Client: My target is a type II toxin-antitoxin system RelE/ParE family toxin from a Candidatus Woesearchaeota archaeon. The site spans several strands, nearby loops and the edge of a helix.

The target sequence: MFSLELSSHAIRFLNKADKALAKRIMERIKRLTENPYPSEMVRIENRKEKVYRIRVGDYRVLYTVDLPIIYILDIDKRESIYHK

My starting nanobody, numbered sequentially rather than by an antibody scheme: QVQLVESGGGLVRPGGSLRLSCAASGSTSGILRMGWYRQAPGKQRELVARISRGGITYYADSVKGRFTISRDNAKNAVYLQMNSLKPEDTAVYYCNAKSYDGPFYSYWGQGTQVTVSS

Here is the predicted structure of the unmutated complex.
Amino acid sequence: MFSLELSSHAIRFLNKADKALAKRIMERIKRLTENPYPSEMVRIENRKEKVYRIRVGDYRVLYTVDLPIIYILDIDKRESIYHK
Amino acid sequence: QVQLVESGGGLVRPGGSLRLSCAASGSTSGILRMGWYRQAPGKQRELVARISRGGITYYADSVKGRFTISRDNAKNAVYLQMNSLKPEDTAVYYCNAKSYDGPFYSYWGQGTQVTVSS
């Protein structure tokens, strides 16, 4: 079982999000402690360090795995998602 | 853009104690973990102990039970309490920090000598 640690940016995002959104994202993030490589994850290519992405609605969650810790690096909403 | 400054090394007899300190300055908000490595002459640098932002610790088997890593969030500092020192602990001890600012970065201090001798 992995431990979960959130970056300062991720914490600030969740604190500003409405309660329903924050709950959805947090529930999805907690599942990573059971399986850090879910089928829907995408590895961000062309990087020396391994960074992964999952999506929760219109939001993306970036993370890395450094046994026994999963670091949640960033959470954001991409406006470009709506233009593609 | 993180600077690490170590202190607390020195000469001590077997069975003695030392406390190492490492202060981080600069762009510290991205630091994920900090820790201590050591390197004895003619040997490869090895991890001794590390602590995450959330306080999760790791110790090498050779120091477990004798060394304790801790942190002070207000000062962005980490400490290594070294008890029951042995001649085998003689090395240069380096502070290390791993951070994320889009890419990952690894930062090292200058090193502090620890000598355990009769």

Consultant: All the structures and binding outcomes here are computed, not measured.

Client: The first trial is R33P, R50K and G54A. The binder's Arg33 salt-bridges target Asp66, Arg50 grazes Asp66 and Leu67, and Gly54's backbone hydrogen-bonds to Glu5. How does binding compare with the start?

Consultant: It is predicted to be worse. Pro33 rests on target Tyr71, Lys50 takes over the Asp66 bridge, and Ala54 keeps the backbone bond. Proline may strain CDR1, but the swaps aren't separated. The start remains the parent sequence, which only an improvement replaces.

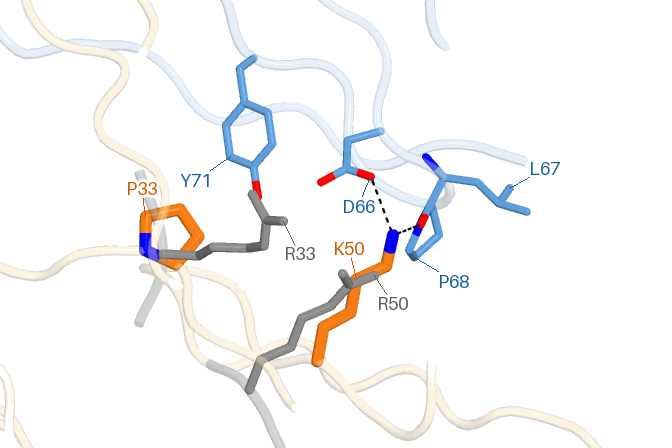
R50K and R33P near target Asp66, Leu67 and Tyr71, with old side chains gray, new ones orange and target residues blue. Each close-up shows one of several predicted models, with close polar atoms joined by dashes; a bond that most other predictions lack is treated as absent in the text.

Client: Would ordering R33S with S106N give me a better binder? Arg33 pairs with target Asp66, while Ser106 has no steady partner.

Consultant: No, a far worse one is predicted, with no reliable placement on the target. Losing the salt bridge without compensation may contribute, though S106N could too.

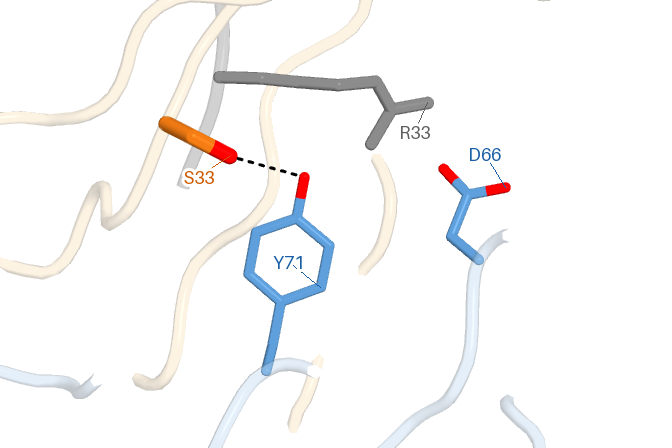
R33S beside target Asp66 and Tyr71.

Client: Would S29A, G54P and F104Y bind better or worse? Ser29 brushes target Ser8, Gly54 bonds to Glu5, and Phe104 in CDR3 nestles against Glu49, Val51, Thr64 and Leu73.

Consultant: Far worse, by prediction, and no clear binding mode emerges. Proline may distort the CDR2 backbone, or tyrosine's hydroxyl may suit that partly nonpolar patch poorly.

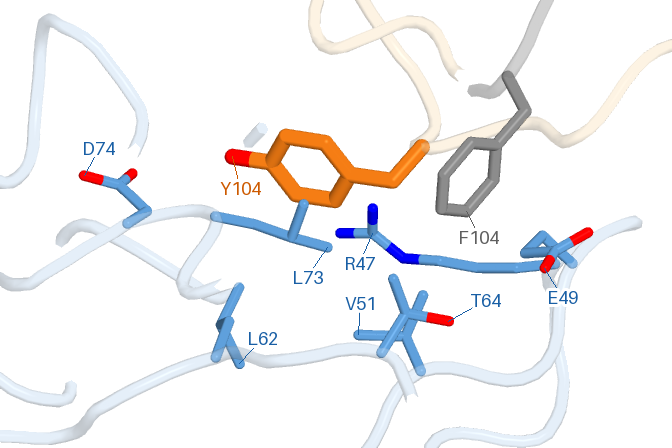
F104Y among target Glu49, Val51, Thr64 and Leu73.

Client: Leu32 in CDR1 leans on target Tyr71. Does L32V alone enhance affinity?

Consultant: No, predicted affinity is greatly diminished, with no dependable docking. Valine is one carbon shorter and may not reach the ring.

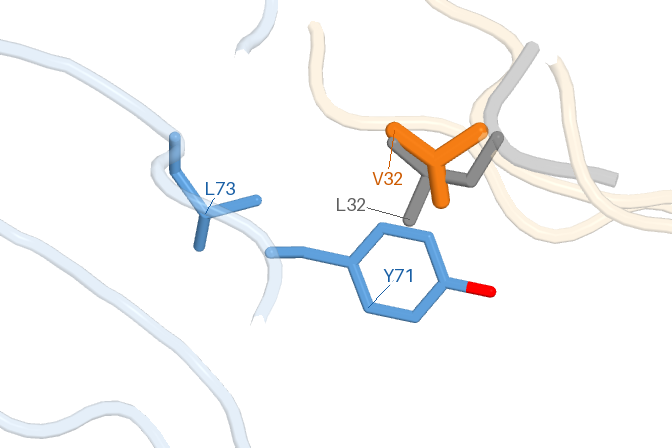
L32V near target Tyr71 and Leu73.

Client: Would G54L, Y100M and F104N be a gain or a loss? Gly54 bonds to target Glu5, Tyr100 in CDR3 touches Leu73, and Phe104 covers the Val51 patch.

Consultant: A large predicted loss, leaving the complex uncertain. Removing both aromatic rings probably sacrifices packing, although leucine could also hinder CDR2.

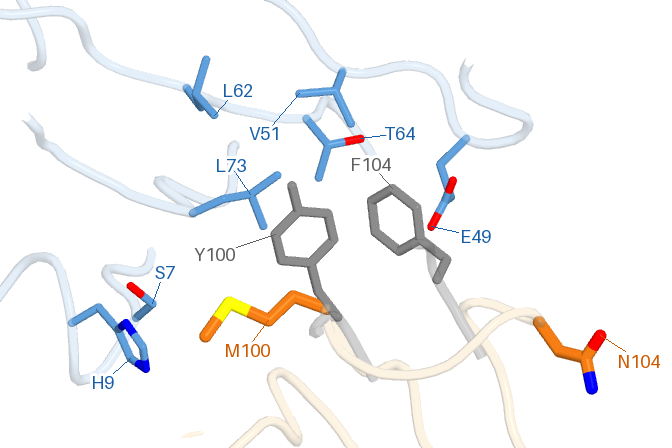
Y100M and F104N near target His9, Val51 and Leu73.

Client: Following S52E, Y100H and F104K, how does binding compare? Ser52 hydrogen-bonds to target Glu5, and both rings touch Leu73.

Consultant: It is expected to be far worse, and no convincing arrangement appears. Glu52 might repel target Glu5, while Lys104 would bring charge to nonpolar side chains.

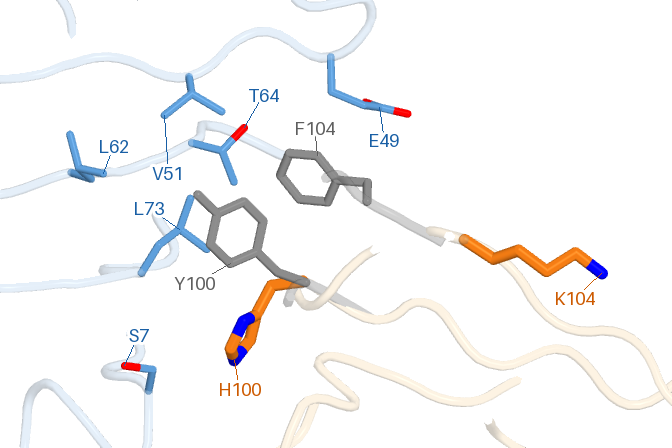
Y100H and F104K, laid onto the parent's pose, near target Glu49, Val51 and Leu73.

Client: Neither Tyr58 in CDR2 nor Pro103 in CDR3 touches the target steadily. Would Y58S with P103Y give me a better binder?

Consultant: Yes, a better one is predicted, and it becomes the parent sequence. Ser58 has no steady partner and Tyr103 only skims target Arg47, so the contacts don't explain the gain.

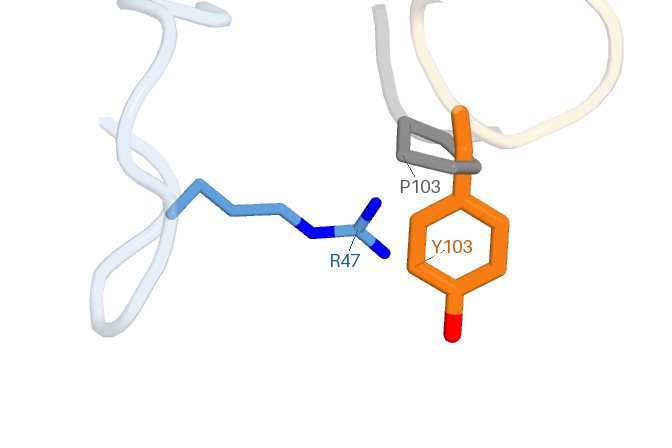
P103Y beside target Arg47.

Client: Would L32I, R33S and I56R bind better or worse than that? Leu32 meets target Tyr71, Arg33 bridges to Asp66, and Ile56 in CDR2 rests on Ile69.

Consultant: Better, by prediction, so all three carry forward. The binder shifts: Ile32 touches target Ser7 and Tyr71, Ser33 hydrogen-bonds to Tyr71, and Arg56 salt-bridges Glu5. Binder Ser52 and Gly54 release Glu5, while framework Tyr37 bonds to target Asp66 and framework Leu47 meets Pro68. R33S fares badly in its earlier company, so its effect may depend on these replacement contacts.

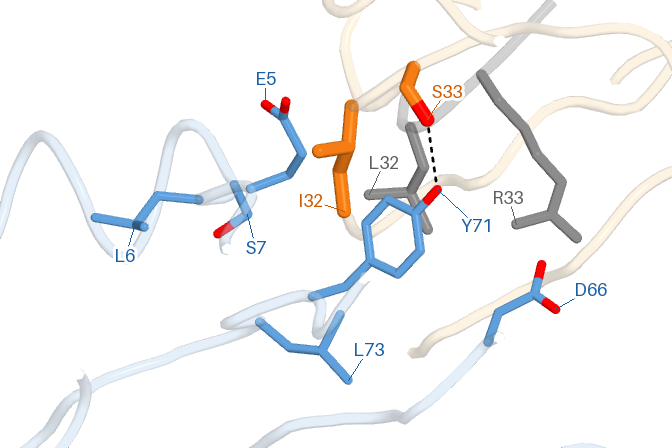
L32I and R33S near target Ser7, Asp66 and Tyr71.

Client: Lys98 in CDR3 now lies against target Tyr71 and salt-bridges Asp66. Does K98Y enhance affinity?

Consultant: No, computed affinity falls sharply. Tyr98 touches both residues and hydrogen-bonds to Asp66, but binder Leu47 and Arg50 lose packing on Pro68 and Ile69. A neutral hydroxyl seems a poor substitute for the charge.

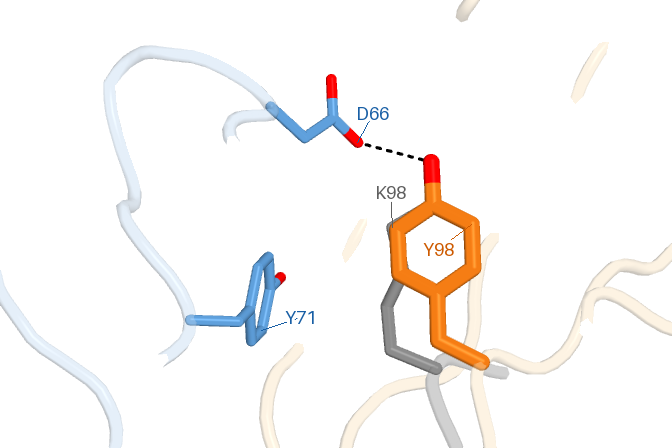
K98Y beside target Asp66 and Tyr71.

Client: Is R56G with Y100F a gain or a loss? Arg56 pairs with target Glu5, while Tyr100 contacts His9, Leu73 and Asp74, hydrogen-bonding to the last.

Consultant: A predicted loss. Phe100 keeps the packing without the hydrogen bond, and Gly56 hardly reaches Glu5. Either missing polar link could be responsible.

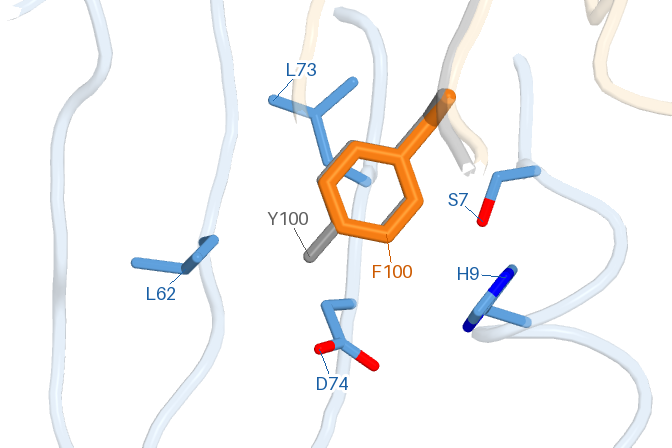
Y100F near target His9, Leu73 and Asp74.

Client: Thr28 in CDR1 has no lasting target contact. Following T28I, how does binding compare?

Consultant: It is modelled as better, making this the parent sequence. Ile28 has no lasting contact either, but binder Asp101 gains a hydrogen bond to target His9, and Tyr37 packs against Asp66. The effect may be indirect, through loop shape.

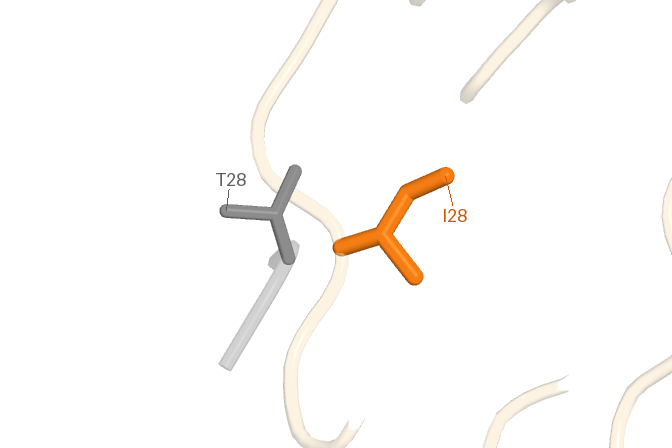
T28I, with no target residue close enough to draw.

Client: Gly102 in CDR3 just brushes target His9. Would ordering G102R give me a better binder?

Consultant: No, a far worse one is expected. Arg102 finds no steady partner, Asp101 loses its bond to target His9, and Ile32 leaves Glu5. The loop may need glycine's flexibility or small size.

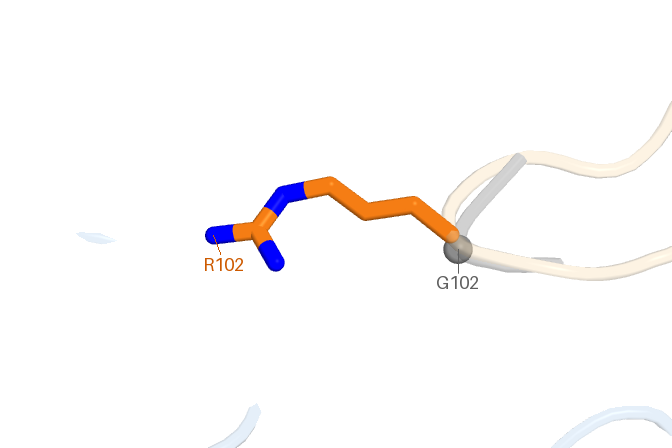
G102R, with no target residue within drawing range.

Client: Would I32Q, Y100V and F104K bind better or worse? Ile32 touches target Glu5, Ser7 and Tyr71, Tyr100 bonds to Asp74, and Phe104 covers the Val51 patch.

Consultant: Far worse in the prediction, with no trustworthy orientation. Three packing residues change together, probably stripping away much of the nonpolar fit.

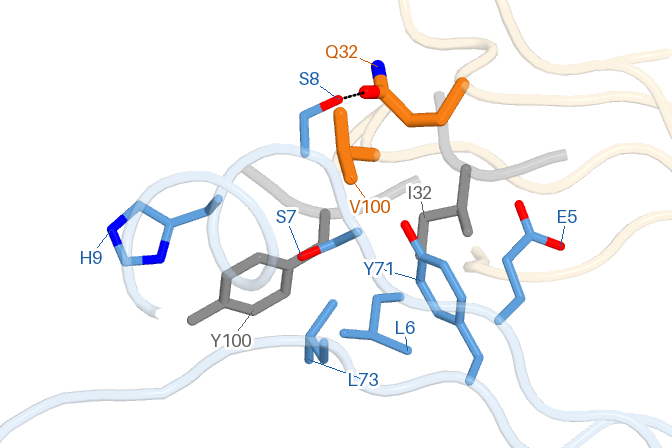
I32Q and Y100V near target Ser7, His9, Tyr71 and Leu73.

Client: Do D101Q, F104W and S106E enhance affinity? Asp101 bonds to target His9, Phe104 occupies its patch, and Ser106 now touches Glu49.

Consultant: No, modelled affinity is much diminished. Trp104 keeps the patch and adds target Tyr71, but Gln101 only grazes His9, and Glu106 sits near Asp66. Repulsion between those acids, the lost bond or tryptophan's bulk could each matter.

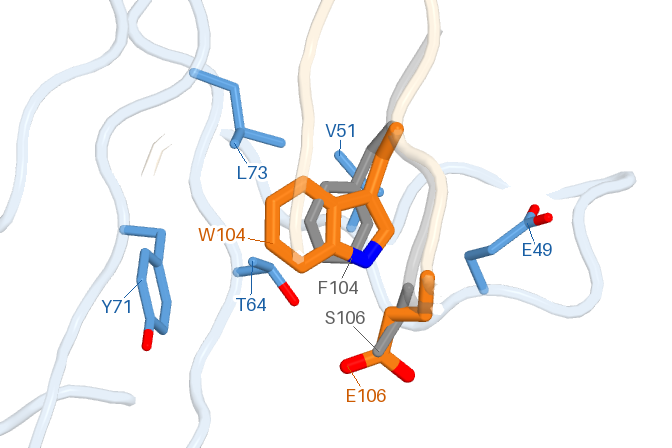
F104W and S106E near target Glu49, Val51 and Tyr71.

Client: Would R50L, R56N and D101T be a gain or a loss? Arg50 contacts target Ile69 and bonds to Tyr71, Arg56 pairs with Glu5, and Asp101 bonds to His9.

Consultant: Neither one, by prediction, so the parent sequence stays. Leu50 lies against target Glu5 and Ile69, Asn56 has no steady partner, and Thr101 skims His9. New packing may offset the lost polar links, or those links may add little.

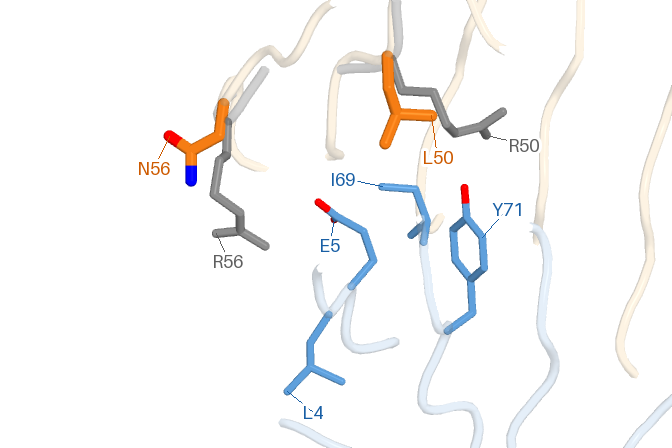
R50L and R56N near target Glu5, Ile69 and Tyr71.

Client: Tyr100 lies on target His9 and Leu73 and bonds to Asp74. Following Y100N alone, how does binding compare?

Consultant: It is predicted to be far worse, with no credible docked structure. Asparagine can hydrogen-bond, but probably lacks the ring's reach and packing surface.

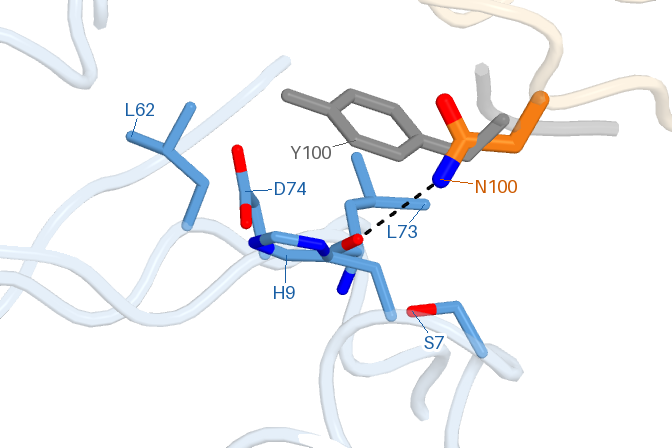
Y100N near target His9, Leu73 and Asp74.

Client: Which design is best overall?

Consultant: The one carrying T28I, L32I, R33S, I56R, Y58S and P103Y. It is predicted to bind far better than the start, with a confidently modelled interface.

Its sequence: QVQLVESGGGLVRPGGSLRLSCAASGSISGIISMGWYRQAPGKQRELVARISRGGRTSYADSVKGRFTISRDNAKNAVYLQMNSLKPEDTAVYYCNAKSYDGYFYSYWGQGTQVTVSS

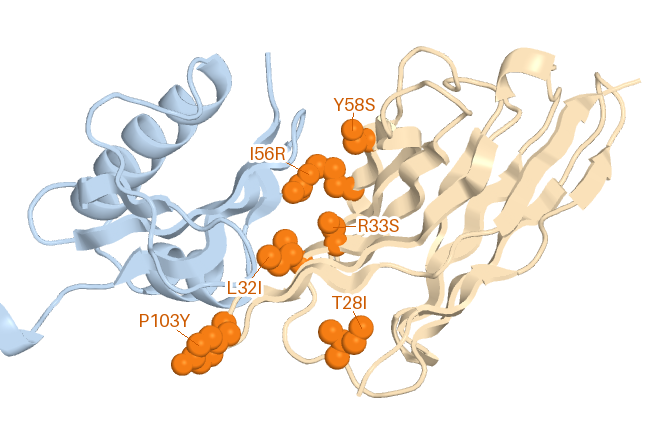
The whole final complex, with the target pale blue, the binder pale orange and side chains that differ from the start as orange spheres.

Client: So what does this target want from a binder?

Consultant: The predictions favor packing around target Tyr71 and Leu73, bordered by partners for the target's acids. Single swaps give the clearest support for a positive Lys98 against Asp66, an aromatic Tyr100 reaching His9 and Asp74, a small Gly102, and a nonpolar residue larger than valine at binder position 32. Ile28 helps without steady contact.

Binder Phe104 appears to suit the Val51 patch, though it is never changed alone. Framework Tyr37 and Leu47 add contacts with target Asp66 and Pro68. The polar links from binder Arg50, Arg56 and Asp101 look more negotiable. The predictions argue against shrinking the packing residues or removing the charge at 98 and, less certainly, against proline at 33 or 54 and acids near target Glu5 or Asp66.